# Nanobody recognition of a DUF192 domain-containing protein

The target was a DUF192 domain-containing protein from Candidatus Pacearchaeota.

Target sequence: MGLNAELFIDDKSVVIKDIKKMNGLWKGKGLMFASKDKADALLFEFSTDVNRTISSIFCPPFLGVWLSEDNKVIDYKIISPGKFSISSPRPFRKLIEVPLNSKYSDVIEFVLERGKV

Starting nanobody, numbered sequentially along the chain: QVQLVESGGALVQPGGSLRLSCAASGFTSPIQIARWYRQAPGKEREWVAGMNWETGQTSYEDSVKGRFTISRDDARNTVYLQMNSLKPEDTAVYYCNVESDGDYWGQGTQVTVSS

The predicted pose of the binder on its target:
Amino acid sequence: MGLNAELFIDDKSVVIKDIKKMNGLWKGKGLMFASKDKADALLFEFSTDVNRTISSIFCPPFLGVWLSEDNKVIDYKIISPGKFSISSPRPFRKLIEVPLNSKYSDVIEFVLERGKV
Amino acid sequence: QVQLVESGGALVQPGGSLRLSCAASGFTSPIQIARWYRQAPGKEREWVAGMNWETGQTSYEDSVKGRFTISRDDARNTVYLQMNSLKPEDTAVYYCNVESDGDYWGQGTQVTVSS
């Protein structure tokens, strides 16, 4: 069972399909040990705004998208494998992790065109 | 120390071809995305092409589709832009952009298409 989310950046949008909502025990793992080719996008929701870091240790490369409670994009970053600590610029309520694989080619195309300069 | 060095820019006649190269060195994290931008005199820098390094997925600005090809040589950590059927409106400084654990830019190489 997957969710879809429409991501708005500037005046353009893209749909992220087949998002798995992470609950309970699985929140700590994220994309750790996930297959590069087959990993699904993950959604993490918190009960309050948090200022926690995330890790890409043993993860495939992914796009991190930090969101406010009202689903506004706070920041997004391409995240390389093997990083201990990656931060949002502000406290956030939700995080989407989108693997950079062929399942998410529409999101990747959006990002290829939208370099953060 | 991360370094991107573009080369291959030249003066060429309309209808000609050039291949630009962008040699990447000093990266401690794997390259994830490579892009080419260009900036014509008096204009804003515009995106030209992009590539997902691992999967090879590419995307192009509409005015260059079918004429330009982005590619890579993974062994040499080098990005290429093959430009065919060049037009005067392709005249610009071309910049390599690479994303890994951050966003990196080269110094640019001049392409001039003129009779």

All structures and binding outcomes here are computational predictions, and none was measured.

## CDR1 and CDR2

The first candidate, Q32->L/M51->V, was predicted to bind better than the starting nanobody. In CDR1, Q32 had hydrogen-bonded to target S80 and lain against P61 and I78, whereas leucine rested on P61 and S80. Binder position 51 only grazed target L112 before and after, while binder S59 gained a hydrogen bond to target E109. A nonpolar residue may suit the surface around P61, though neither edit was isolated. This design became the parent for further edits.

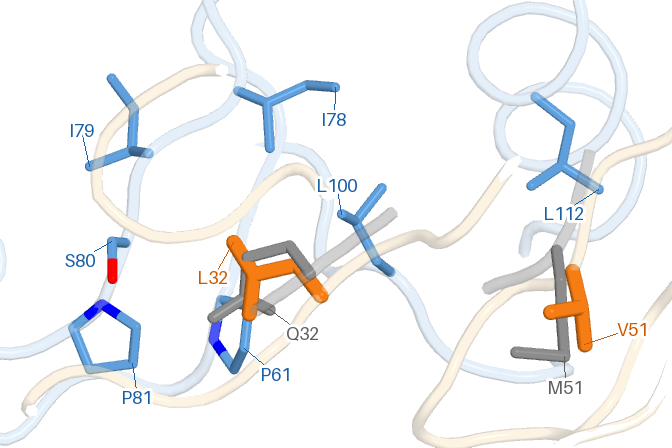
Q32->L/M51->V near target P61, S80 and L112, with old side chains gray, new ones orange and target residues blue. Only one of the repeated predictions is pictured each time, with dashes for its possible hydrogen bonds; the text counts only contacts that most of the models share.

Predicted affinity fell sharply with S29->T/T58->Y, and no reliable pose emerged. Binder S29 had only brushed target S80 and K83, and T58 had skirted E109 and L112. Such faint contacts did not explain the loss.

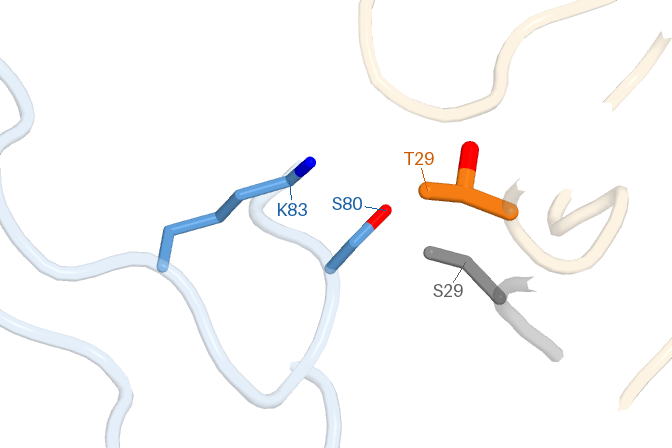
S29->T beside target S80 and K83.

V51->G/N52->R/S59->K, all in CDR2, made the modelled interaction much weaker and left the pose uncertain. Binder N52 had rested on target I108, and S59 had contacted E109 and L112. Long, charged replacements may have crowded this partly hydrophobic surface, or glycine may have loosened the loop.

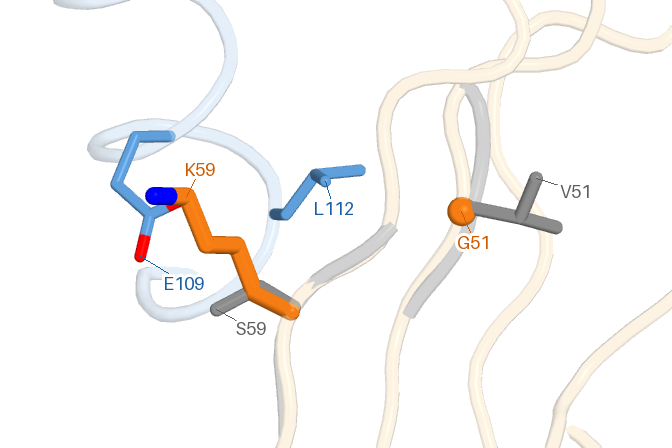
S59->K/V51->G overlaid on the parent's pose, near target E109 and L112.

L32->W/G50->S/D101->N was predicted to bind far worse, with no dependable placement. Tryptophan may have been too bulky for the leucine's site against target P61 and S80. The candidate also added a side chain near target L112 and removed the CDR3 charge that had paired with target K83.

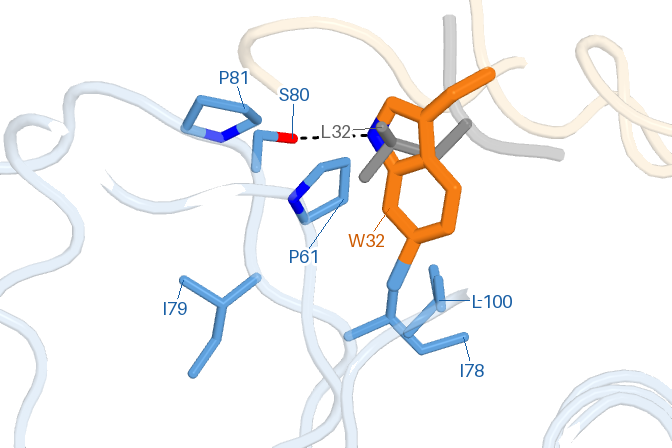
L32->W among target P61, I78, S80 and P81.

Predicted binding was also greatly reduced by R35->E/T55->E/Q57->F, which yielded no trustworthy pose. Binder R35 had hydrogen-bonded to the backbone of target V111 and L112, at the end of a helix. Arginine can donate to exposed carbonyls there and glutamate cannot. The other edits confounded this reading, altering contacts with target N101, S105 and I108.

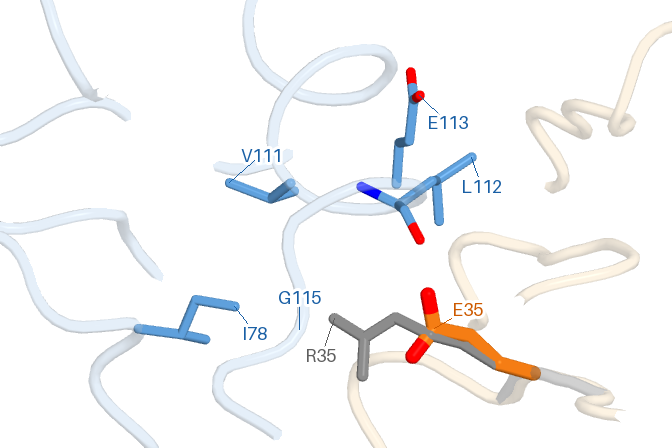
R35->E overlaid on the parent's pose, near target V111, L112 and G115.

With L32->D/I33->P/V51->N, the modelled interaction got weaker and the nanobody adopted a different pose. Binder D32 found no lasting contact, and P33 lay against target V117, whereas isoleucine had met V111 and L112. Replacing hydrophobic residues in CDR1 plausibly removed support for the earlier orientation.

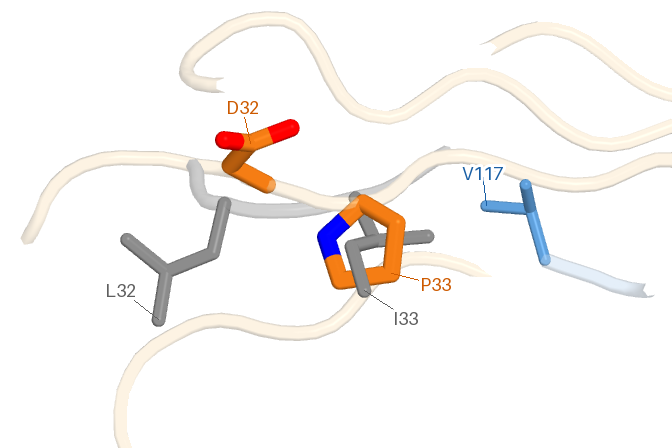
L32->D/I33->P near target V117, with the parent overlaid on the new pose.

## The edges of the interface

E54->K/D101->E lowered predicted affinity steeply, leaving no credible pose. Binder E54 had lain against target K36, so lysine could have brought like charges together. At binder position 101, glutamate kept the charge that had paired with target K83 but lengthened its reach.

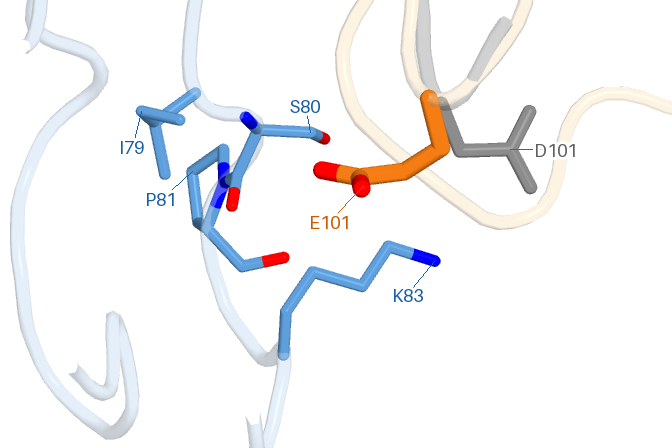
D101->E overlaid on the parent's pose, near target S80 and K83.

For V51->E/E54->L/T58->S, predicted binding was far poorer. Binder L54 left target K36 for P61 and L100, E51 hardly reached L112, and S58 made no steady contact. Binder P30, I33 and S59 lost packing on target P81, V111 and L112, respectively. New contacts elsewhere apparently did not compensate.

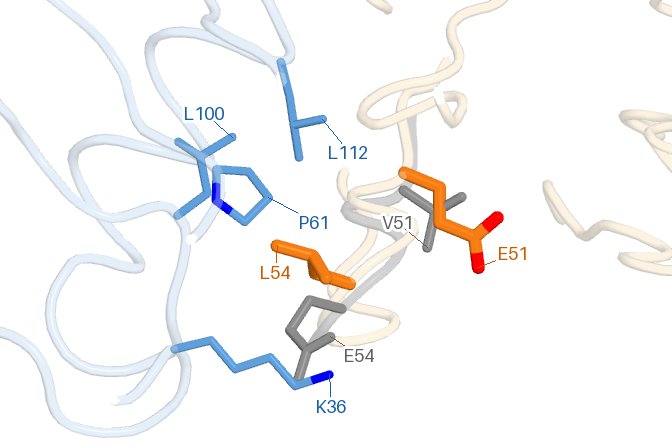
E54->L/V51->E with target K36, P61, L100 and L112.

The modelled interaction became much weaker with S29->E/T55->W. Binder E29 formed a salt bridge with target K83, and W55 extended the threonine's contact with N101 to K36 and L100. However, binder D101 lost its own bridge to K83, and packing on target P81 and V111 disappeared. The added contacts seemed to come at the expense of existing ones.

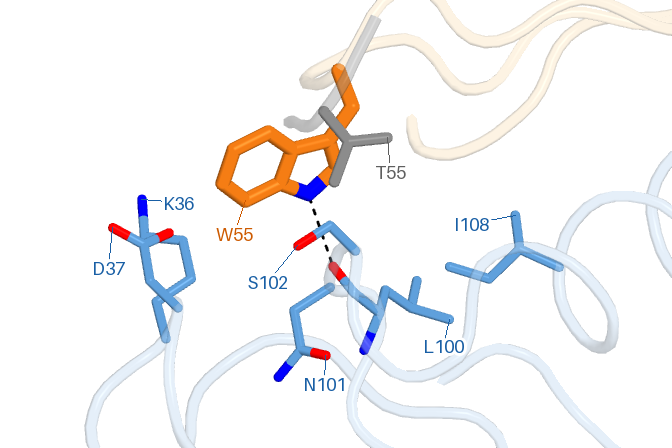
T55->W beside target K36, L100 and N101.

P30->F alone reduced predicted binding. Phenylalanine lay against target P81 as proline had, but the binder lost the S59 hydrogen bond to target E109 and the D101 salt bridge to K83. Proline's rigidity may have helped hold CDR1, and with it the wider interface, in place.

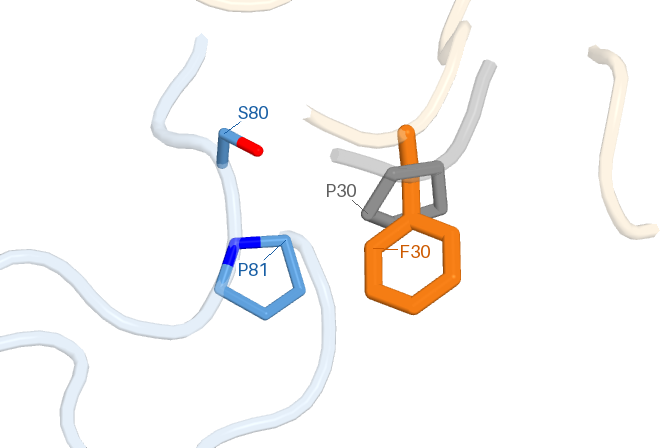
P30->F next to target S80 and P81.

## The face of the target helices

The single edit S59->R caused a large fall in predicted affinity, and no convincing pose remained. The binder's serine had hydrogen-bonded to target E109 while touching L112. Although arginine could in principle pair with E109, it was probably too large here, as lysine may have been earlier.

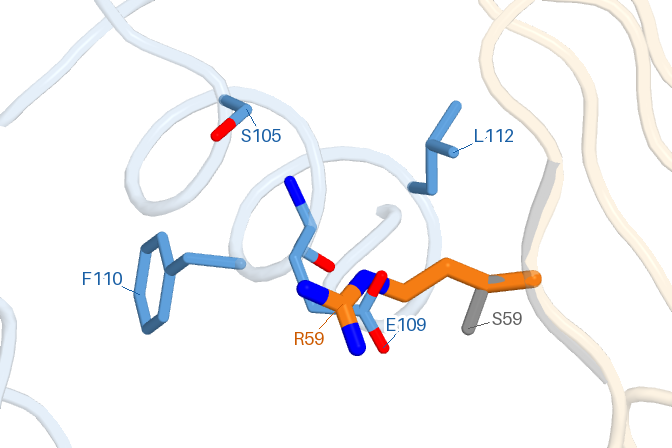
S59->R overlaid on the parent's pose, near target E109 and L112.

With Q57->I, the modelled interaction got stronger. Isoleucine gave up the glutamine's hydrogen bond to the backbone of target S105 but stayed against S105 and I108. Binder R35 gained packing on target L112, while the S59 bond to E109 and contacts with P81 and V111 were lost. A branched hydrocarbon likely suited target I108 better than a flexible amide did. This candidate became the parent.

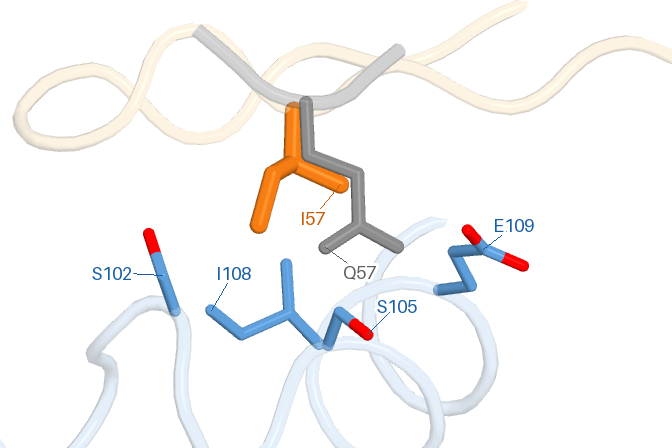
Q57->I against target S105 and I108.

R35->L/V51->A/E54->D was predicted to bind much worse than this new parent and could not be placed reliably. Leucine could not supply binder R35's hydrogen bonds to the backbone of target V111 and L112. Shortening binder E54 may also have strained its salt bridge with target K36, close to the like-charged D37.

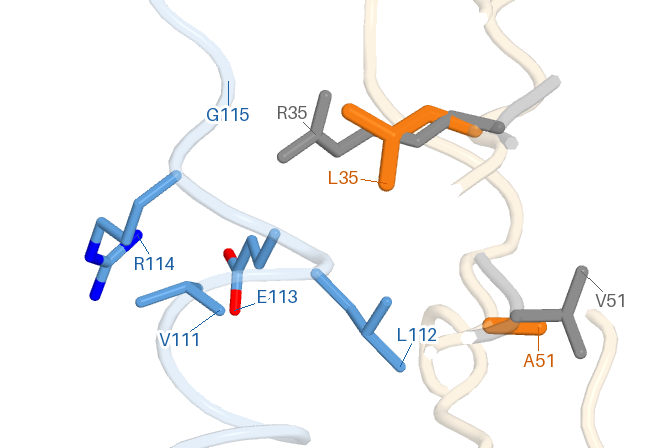
R35->L/V51->A overlaid on the parent's pose, near target V111 and L112.

Predicted affinity fell with T58->L. Both side chains only skimmed target E109 and L112, and binder R35 and Y37 even gained contacts with target G115, so the contacts left the decline unexplained.

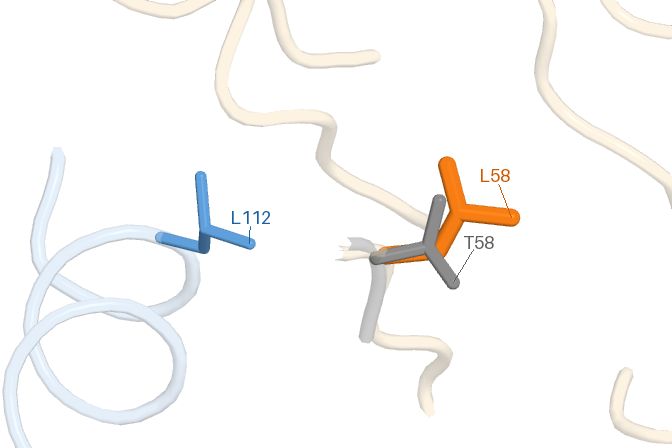
T58->L near target L112.

## CDR3, CDR1 and the surface around target I78

E99->D/D101->T greatly weakened the modelled interaction, and the pose became uncertain. Binder E99 had rested on target I78, while D101 barely reached S80 and K83 in this parent. The shorter aspartate may have lost that packing, though the two edits were not separated.

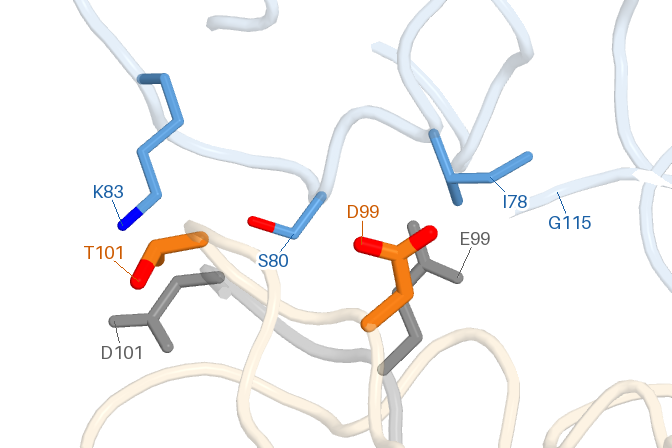
E99->D/D101->T near target I78, S80 and K83.

L32->V/D101->E/D103->N improved predicted binding. Valine kept the leucine's contacts with target P61, I78 and S80, and binder E101 remained peripheral. Binder N103 made a hydrogen bond to the backbone of target K116, which aspartate had only grazed, and P30 regained contacts with target S80 and P81. The smaller valine may have let CDR1 settle closer, but credit belonged to the set, which was carried forward. Its inclusion of E101 suggested that K54 had been the greater liability in the earlier pair.

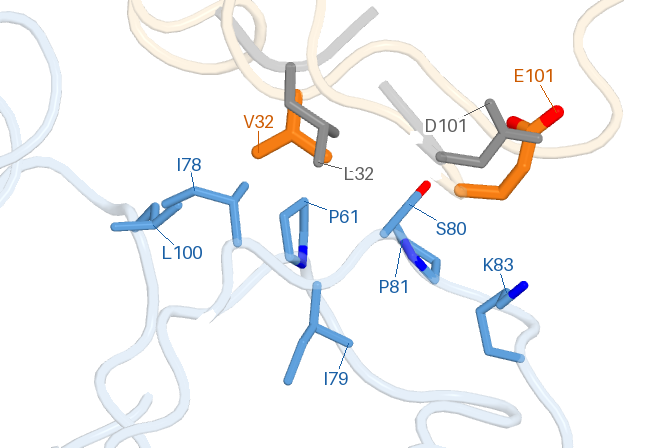
L32->V/D101->E with target P61, I78, S80 and K83.

With V32->T/R35->T, predicted affinity dropped far below the parent's, and no secure pose was found. Threonine at binder position 32 kept valine's shape but brought a hydroxyl toward target P61 and I78. At position 35, it was probably too short to reach the backbone of target V111 and L112. Either edit could have been responsible.

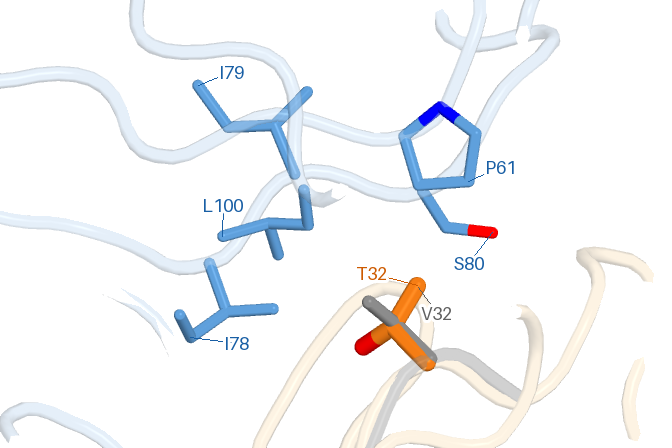
V32->T overlaid on the parent's pose, near target P61, I78 and S80.

## What the target wants from a binder

The best design carried Q32->V/M51->V/Q57->I/D101->E/D103->N. It had a confidently modelled interface and was predicted to bind far better than the starting nanobody.

Final sequence: QVQLVESGGALVQPGGSLRLSCAASGFTSPIVIARWYRQAPGKEREWVAGVNWETGITSYEDSVKGRFTISRDDARNTVYLQMNSLKPEDTAVYYCNVESEGNYWGQGTQVTVSS

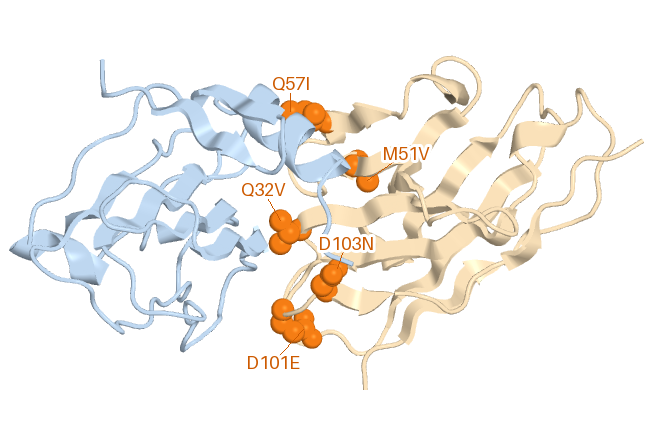
The final complex, with the target pale blue, the binder pale orange and side chains differing from the start as orange spheres.

The predictions favored compact hydrophobic side chains on the target's nonpolar patches: binder V32 against P61 and I78, I33 against I78 and L112, and I57 against S105 and I108. Of these, only I57 was supported by a single edit. They also favored a rigid proline at binder position 30, a small serine at 59 and the original threonine at 58.

Hydrogen bonds to the target backbone completed the modelled interface. Binder R35 bonded to V111 and L112, framework W47 and Y37 to L112 and G115, N52 to L100, and N103 to K116. Every candidate that replaced R35 was predicted to bind far worse, although each carried other edits too.

The predictions argued against long basic residues at binder position 59 and, less directly, against bulky or polar replacements at 32, a shorter side chain at 99 and a positive charge facing target K36. Extra contacts at the rim did not by themselves raise predicted affinity.